Interviewer: What is the target, and how does the starting design sit on it?

Designer: The target is RsbW, a serine-protein kinase from an unclassified Chloroflexota bacterium; the sequence shown may be one domain of it.

Target sequence: MIEIAFTEMNVAGPYLFPAKCASLEPISELVEQAARLAGLDDQATGAIQLAVEEACDNIIEHAYGPDIEGDIECTFEIVAEGLVVTLHDHGRSFDPRRVSPPDLTSALEQRDVGGLGLHFIRQLTDDFRFAFDPLEGNSLRLLKRRSQNGSLDLQGLELPRSCLT

The binder is a 67-residue minibinder.

Starting design: MSEEVRRLRERMKRIMDNGDVSTEELDEILDEFLEVYPTGDFSDEDILVMMKIYRVLRRLIRRARRR

Co-folded model of the target and the binder:
Amino acid sequence: MIEIAFTEMNVAGPYLFPAKCASLEPISELVEQAARLAGLDDQATGAIQLAVEEACDNIIEHAYGPDIEGDIECTFEIVAEGLVVTLHDHGRSFDPRRVSPPDLTSALEQRDVGGLGLHFIRQLTDDFRFAFDPLEGNSLRLLKRRSQNGSLDLQGLELPRSCLT
Amino acid sequence: MSEEVRRLRERMKRIMDNGDVSTEELDEILDEFLEVYPTGDFSDEDILVMMKIYRVLRRLIRRARRR
């Protein structure tokens, strides 16, 4: 099991995993460790874990596909609001907002569930940012905030930047 | 947890434990999922469960289409 390690600047990684379904479990375990250290409660931890798993499935299927081998790079940052997870790949350009819907419709033609993965990612996270660079590949940045119910001891912690601006 | 989401989760658990699903069962579960999803005042817990169900359903439908 990989144990997460944050620097003095509250950054961990990058951690590299093969872009394969077998990597989802160890990635999810690493996200759980990061979330706990960032002070997320159980529900927020589960939410960011599922969002990352869905994003990794998108990388495996769309950025690389069956004919390209590559890695998923995971980076973690503890910020004033909670946890930022950044996923990088060096596969083909894809924008998750333009991914074709799952092929659910042939038997149930009036029931179009296309794009539900992105919908769930947006509901499970507090911010979602995508970028593509022809040389560096795809980057997806996810933010999950701490619960406001007693999850943060402000003594000894910097106030969130949003509170100072 | 809403009763509809709990029923869906239990139905999905039985299918995953059994390891086999017919096309008819898959259509029935998808019908139930689509009836629940658009109507919900979902709690955060319900959204998590629905996402898990969605990911499983997508996998099962993809497998069925490759046959």

Helices 2 and 3 of the binder face the target. Y37, M51 and Y54 pack around the target's L116 and F120, with L48 nearby on Q43, A47 and L124. Beside that greasy patch, R55, R58 and R62 form salt bridges with an acidic stretch of the target: E53, E54, D57 and E61. On helix 2, D31 pairs with the target's R111. All of this comes from modelled structures, so every statement about binding here is a prediction, not a measurement.

Interviewer: The first step is R55->L/R59->E, both on helix 3. R55 packs on the target's E53 and bridges to E53, E54 and D57, while R59 only grazes L24 and D57. I was wondering whether you might tell me if this change is predicted to make a weaker binder.

Designer: Yes, a weaker binder by prediction, so the starting design remains the current lead. The model places neither new side chain with confidence, so there are no new contacts to read. A likely reason is charge: the pair removes two positive side chains and adds a negative one near target acids. The two mutations can't be separated.

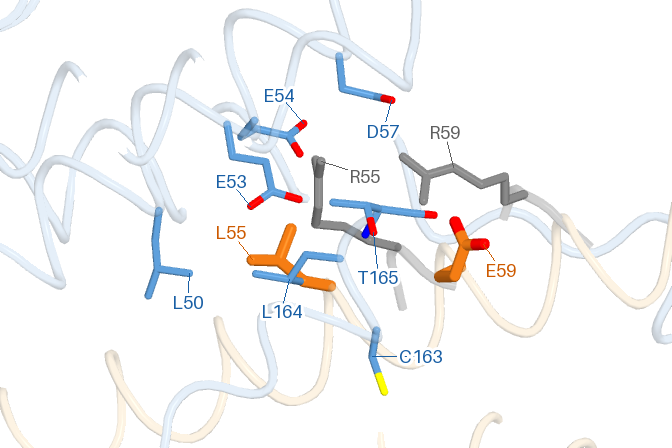
Close-up of R55->L/R59->E, with the old side chains gray, the new ones orange and target residues including E53, E54 and D57 blue. In every panel, a dashed line is a polar contact in that particular model; the description keeps to bonds found in a majority of the models.

Interviewer: Next is L30->Y on helix 2, where L30 has only a light touch on the target's L108. Does this variant retain less predicted affinity than the current lead?

Designer: No, it is predicted to hold far more, and it becomes the current lead, with Y30 carried forward. Y30 packs on the target's V113. Nearby, D31 now also packs on L108, L34 on P102, and Y54 hydrogen-bonds to the backbone of G115, though Y37 loses F120. The larger aromatic side chain probably reaches a surface that leucine leaves mostly uncovered.

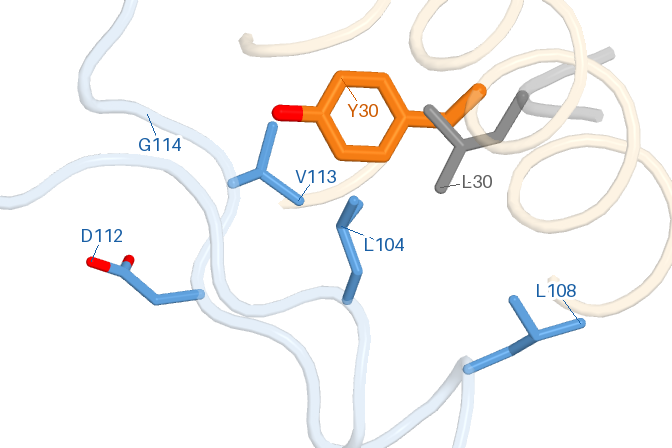
Close-up of L30->Y beside the target's L108 and V113.

Interviewer: Then L34->W, also on helix 2. L34 packs on the target's P102 and L104. Does the variant still hold onto the target as well as before, by prediction?

Designer: No, it is predicted to hold on far less well, and the current lead stays. W34 keeps P102 and L104 and even adds L116, but D31 loses its packing on L108, F33 loses F120, and R62 loses a hydrogen bond to the backbone of V113. Perhaps tryptophan is simply too bulky here and disturbs its neighbours.

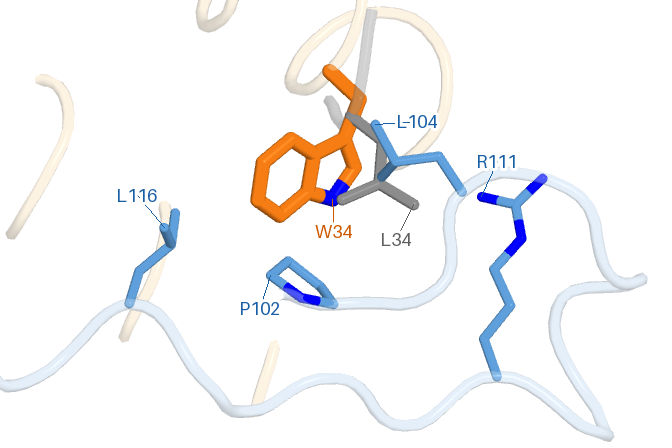
Close-up of L34->W with the target's P102, L104, R111 and L116.

Interviewer: R62->K keeps the positive charge on helix 3. R62 bridges to the target's E61 and hydrogen-bonds to the backbone of V113. Is this mutation predicted to make a weaker binder?

Designer: Yes, weaker in the predictions, so R62 stays. K62 keeps the salt bridge with E61 and packs on V113, but the hydrogen bond to V113 is gone. Lysine has fewer hydrogen-bonding groups than arginine, which may be why charge alone doesn't suffice.

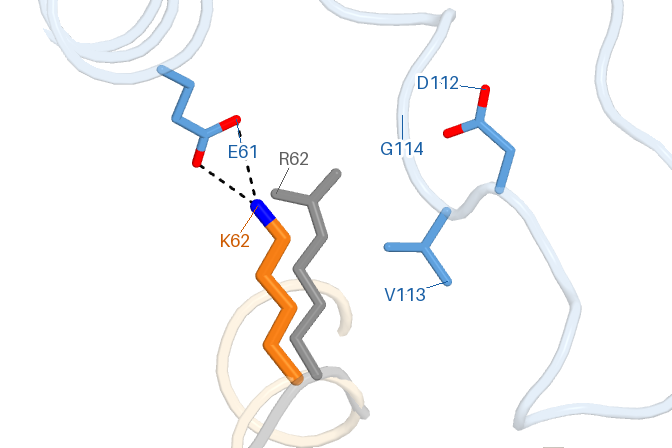
Close-up of R62->K near the target's E61, D112 and V113.

Interviewer: Now Y54->H, in the middle of helix 3. Y54 packs on the target's L116 and F120 and hydrogen-bonds to the backbone of G115 and L116. Is this variant expected to retain less affinity than the current lead?

Designer: Yes, it is expected to retain far less, and Y54 stays. The model gives no trustworthy placement for H54, so its contacts can't be read. Histidine is smaller and more polar than tyrosine, and probably a poorer partner for L116 and F120.

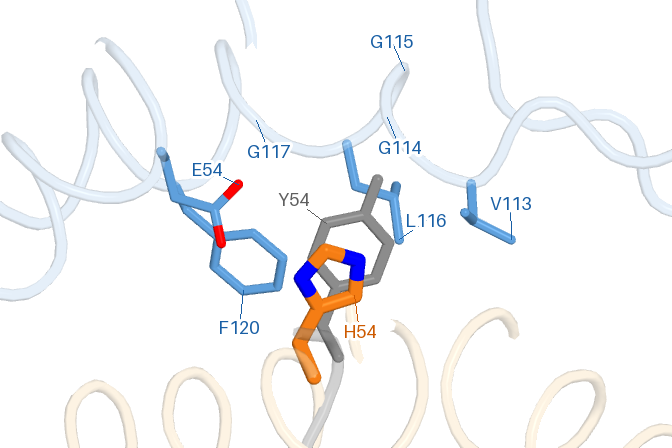
Close-up of Y54->H with the target's G115, L116 and F120.

Interviewer: L34->V/R62->T changes two helices at once. L34 packs on the target's P102 and L104; R62 bridges to E61 and hydrogen-bonds to the backbone of V113. Is the variant predicted to hold on as well as before?

Designer: No, less well by prediction, and the current lead is unchanged. V34 keeps L104 but loses P102, and T62 finds no lasting contact. Y54 gains a hydrogen bond to the backbone of V113, evidently not enough to compensate. Both new side chains are shorter, and T62 has no charge to offer E61, but the pair doesn't show which matters more.

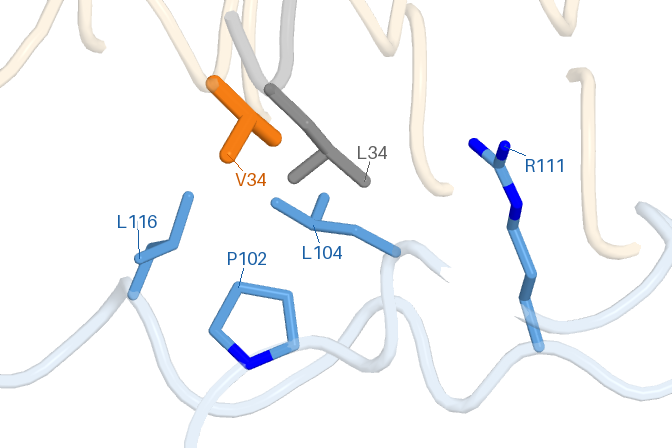
Close-up of the L34->V part of the step, with the target's P102 and L104.

Interviewer: In Y37->T, on helix 2, the old tyrosine packs on the target's L116 and H119. I was wondering whether this is predicted to give a weaker binder.

Designer: Yes, a weaker one by prediction, so Y37 stays. T37 only grazes L116 and H119, and D31 loses its packing on L108. Threonine is small and has no aromatic ring, so it probably covers too little of that surface.

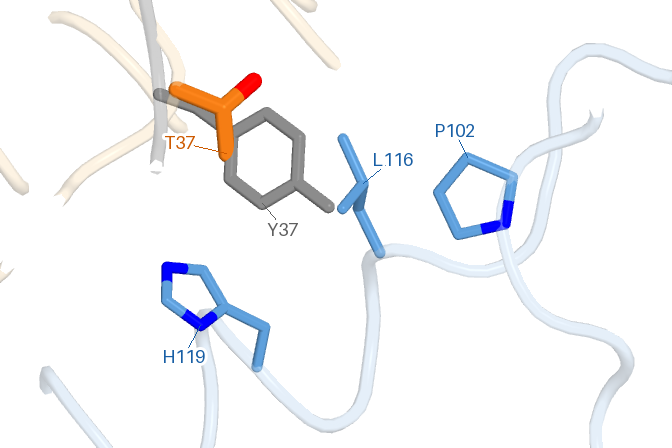
Close-up of Y37->T with the target's L116 and H119.

Interviewer: D31->P is next, also on helix 2. D31 packs on the target's L108 and bridges to R111. Does the variant retain less predicted affinity than the current lead?

Designer: Yes, far less in the predictions, and D31 stays. P31 has no reliable modelled position. Proline removes the negative charge facing R111 and also tends to break helices, so either effect could contribute.

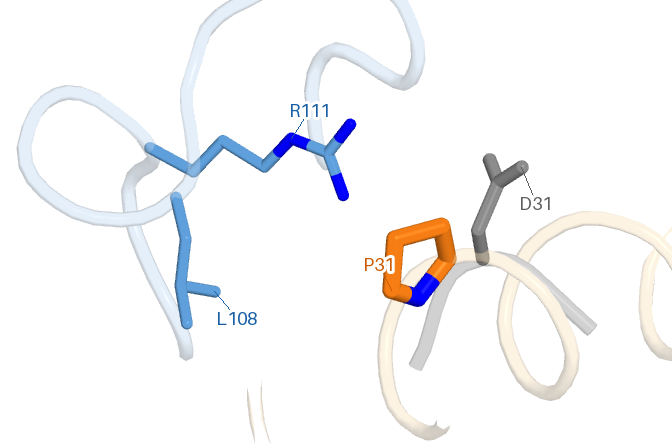
Close-up of D31->P with the target's L108 and R111.

Interviewer: D27->N/I47->V looks gentler. D27 packs on the target's L108 from helix 2, and I47 on Q123 and L124 from helix 3. Does the variant still hold on as well, as modelled?

Designer: No, it is modelled as holding on less well, and neither mutation is kept. N27 still packs on L108, and V47 keeps its partners while adding F120. Elsewhere, D31 loses L108 and R62 loses its hydrogen bond to V113, while Y30, Y54 and I61 each gain a contact. That mixed picture doesn't explain the result.

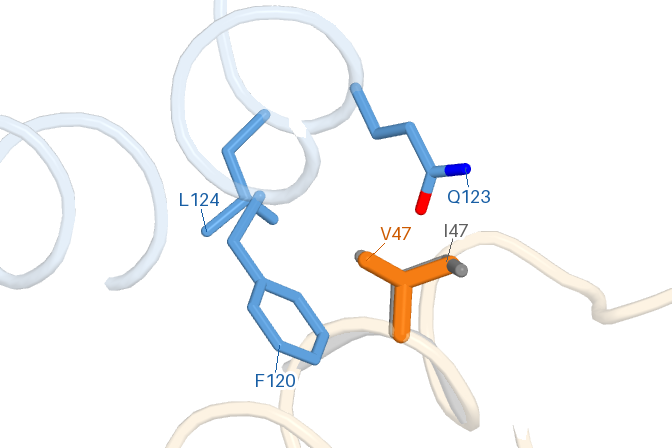
Close-up of the I47->V part of the step, with the target's F120, Q123 and L124.

Interviewer: Back to position 54 with Y54->E. The tyrosine still packs on the target's L116 and F120 and hydrogen-bonds to the backbone of G115 and L116. Is a weaker binder predicted?

Designer: Yes, a far weaker one is predicted, so Y54 stays again. E54 of the binder can't be placed with confidence. A charged side chain is a poor match for the greasy L116 and F120, which probably hurts.

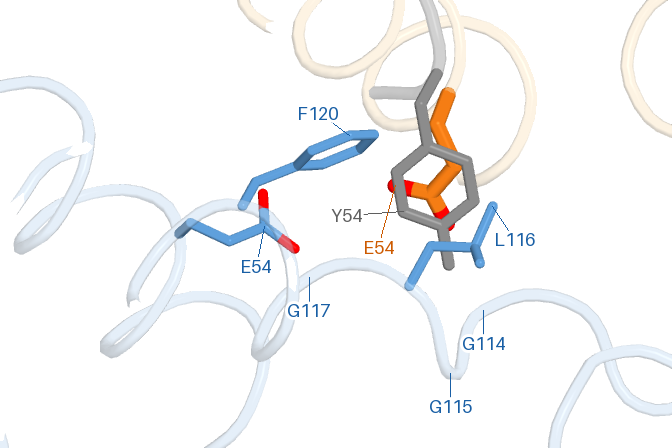
Close-up of Y54->E with the target's E54, G115, L116 and F120.

Interviewer: D44->M/M51->A changes helix 3 twice. D44 barely meets the target's Q43, while M51 packs on L50, E54, F120 and L124. Is the variant predicted to retain less affinity?

Designer: No, it is predicted to hold more, and it becomes the current lead, carrying both M44 and A51. M44 packs on Q43, while A51 keeps only F120. Y30 and Y54 both gain hydrogen bonds to the backbone of V113, though D31 loses L108 and R62 loses its own bond to V113. The smaller A51 may let neighbours settle closer, but the gain belongs to the pair.

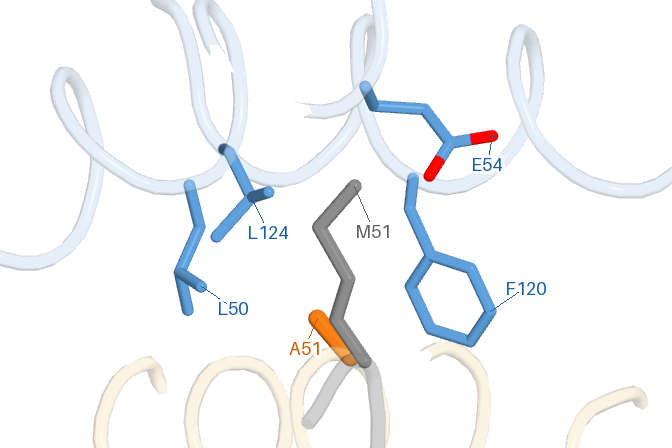
Close-up of the M51->A part of the step, with the target's L50, E54, F120 and L124.

Interviewer: On that new lead, R9->F/E45->D touches helix 1 and helix 3. R9 has no steady contact, and E45 only brushes the target's Q43. Does it hold on as well as before, by prediction?

Designer: No, far less well by prediction, and the current lead stays. F9 still finds no steady partner, while D45 hydrogen-bonds to Q43. However, R55 loses its bridges to E54 and D57, and R62 its bridge to E61. Losing those charge pairs probably costs more than Q43 returns, though the pair doesn't say which mutation is responsible.

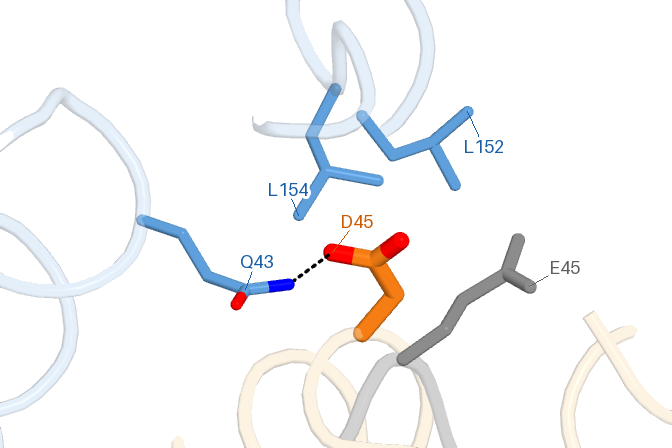
Close-up of the E45->D part of the step, with the target's Q43, L152 and L154.

Interviewer: M12->A/K52->A trims two side chains. M12, on helix 1, has no steady contact; K52, on helix 3, packs on the target's L50. Is this predicted to be a weaker binder?

Designer: Yes, far weaker in the predictions, so both residues stay. A12 touches nothing steadily, and A52 packs on P160 instead of L50. R55 again loses E54 and D57, and R62 loses E61; a new bridge from R59 to E53 doesn't make up for it. The lost salt bridges are a plausible cause, but the mutations aren't separated.

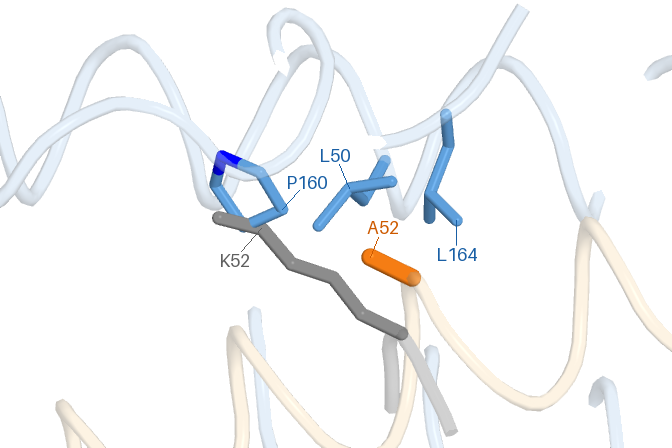
Close-up of the K52->A part of the step, with the target's L50 and P160.

Interviewer: I47->R/Y54->E puts two charges on helix 3. I47 packs on the target's Q123 and L124; Y54 packs on L116 and F120 and hydrogen-bonds to the backbone of V113, G115 and L116. Does it retain less predicted affinity?

Designer: Yes, far less by prediction, and the current lead stands. R47 packs on Q123 and hydrogen-bonds to its backbone, but loses L124. The binder's E54 still packs on L116 and F120, yet loses the hydrogen bonds and sits close to the target's own E54. Like charges repel, a likely part of the cost.

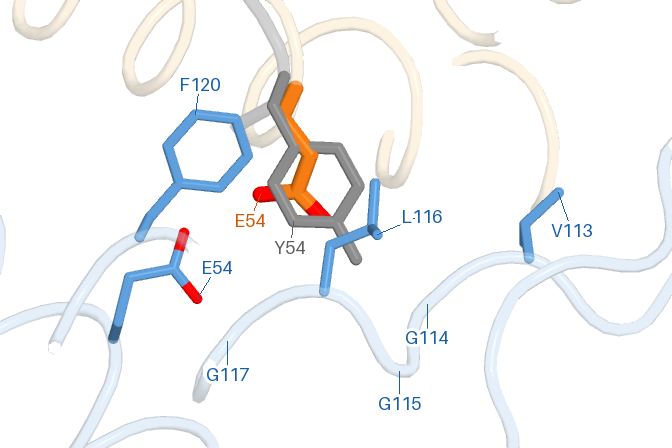
Close-up of the Y54->E part of the step, with the target's E54, L116 and F120.

Interviewer: Here is R9->F alone, on helix 1, where R9 makes no steady contact. Is the variant expected to hold on as well as before?

Designer: No, far less well is expected, so R9 stays. F9 packs on the target's L157 and L159, but R55 loses E54 and D57, and R62 swaps E61 for D57. Perhaps the greasy new contact draws the binder away from its better charge pairs. This mutation alone is enough for a large predicted loss.

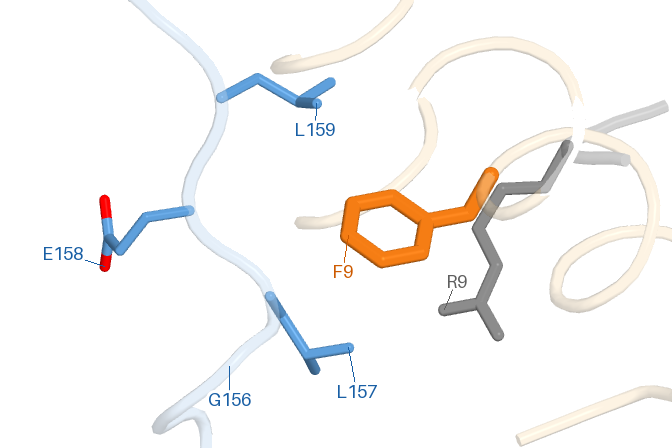
Close-up of R9->F with the target's L157 and L159.

Interviewer: D31->Y/R58->Q removes a charge from each of helices 2 and 3. D31 bridges to the target's R111; R58 bridges to E54 and D57 and packs on V113. Is a weaker binder predicted?

Designer: Yes, weaker by prediction, and neither mutation is kept. Y31 packs on L108 but can't pair with R111, and Q58 merely skims its old partners. R62 gains a bridge to D57. The lost charge pairs probably matter, without showing which matters more.

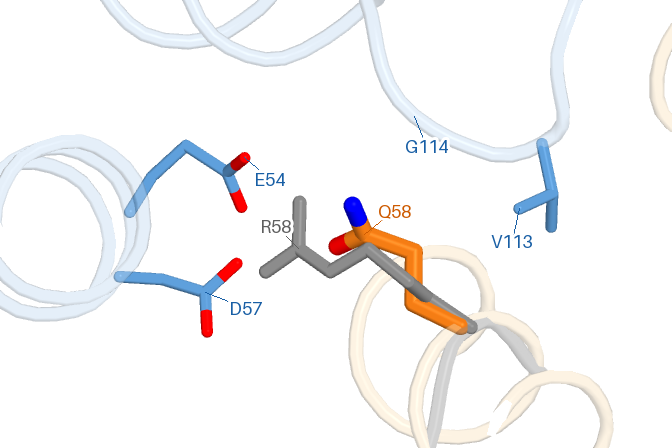
Close-up of the R58->Q part of the step, the old binder laid onto the new pose, with the target's E54, D57 and V113.

Interviewer: And I47->L, on helix 3, where I47 packs on the target's Q123 and L124? Does it retain less predicted affinity than the current lead?

Designer: Yes, it is predicted to retain less, so I47 stays. L47 keeps both partners and adds F120, and Y37 gains F120 too. The contacts don't explain the loss; leucine's different shape may simply fit less well.

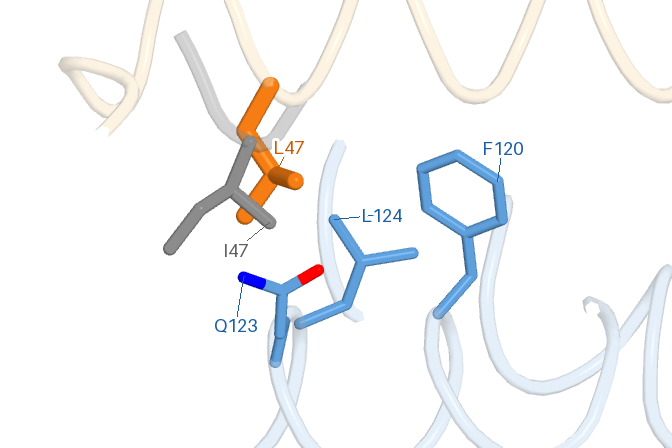
Close-up of I47->L with the target's F120, Q123 and L124.

Interviewer: So which design comes out on top?

Designer: The one carrying L30->Y, D44->M and M51->A, which is predicted to bind far better than the starting design.

Final design: MSEEVRRLRERMKRIMDNGDVSTEELDEIYDEFLEVYPTGDFSMEDILVMAKIYRVLRRLIRRARRR

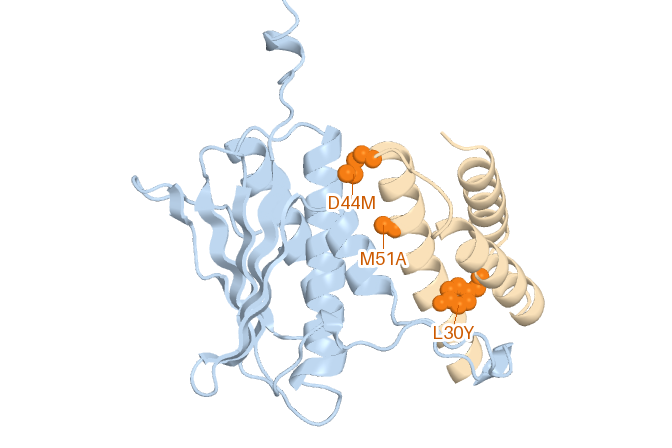
The whole final complex, with the target pale blue, the binder pale orange and the side chains that differ from the start shown as orange spheres.

Interviewer: What does this target want from a binder?

Designer: The predictions favor an aromatic centre with charges around it. Position 54 wants tyrosine, which combines packing on the target's L116 and F120 with hydrogen bonds to its loop backbone; histidine and glutamate each fare far worse alone. Tyrosine is also favored at 37 over threonine, and at 30 over leucine, where it reaches V113.

Fit matters at the greasy positions. Leucine suits 34: tryptophan is much worse, and valine loses in a pair. Isoleucine suits 47: leucine is worse alone, and valine and arginine lose in pairs. Methionine at 44 with alanine at 51 helps, but only as a pair.

Around that centre, the target's E53, E54, D57 and E61 favor positive side chains. Arginine at 62 beats lysine; arginines at 55 and 58 and lysine at 52 look valuable too, though they were changed only alongside other residues. D31 suits the target's R111, and proline there is a poor choice.

The predictions also advise against adding negative charge beside those acids, or a greasy residue at position 9 on helix 1. A new contact isn't a gain if it costs the salt bridges elsewhere.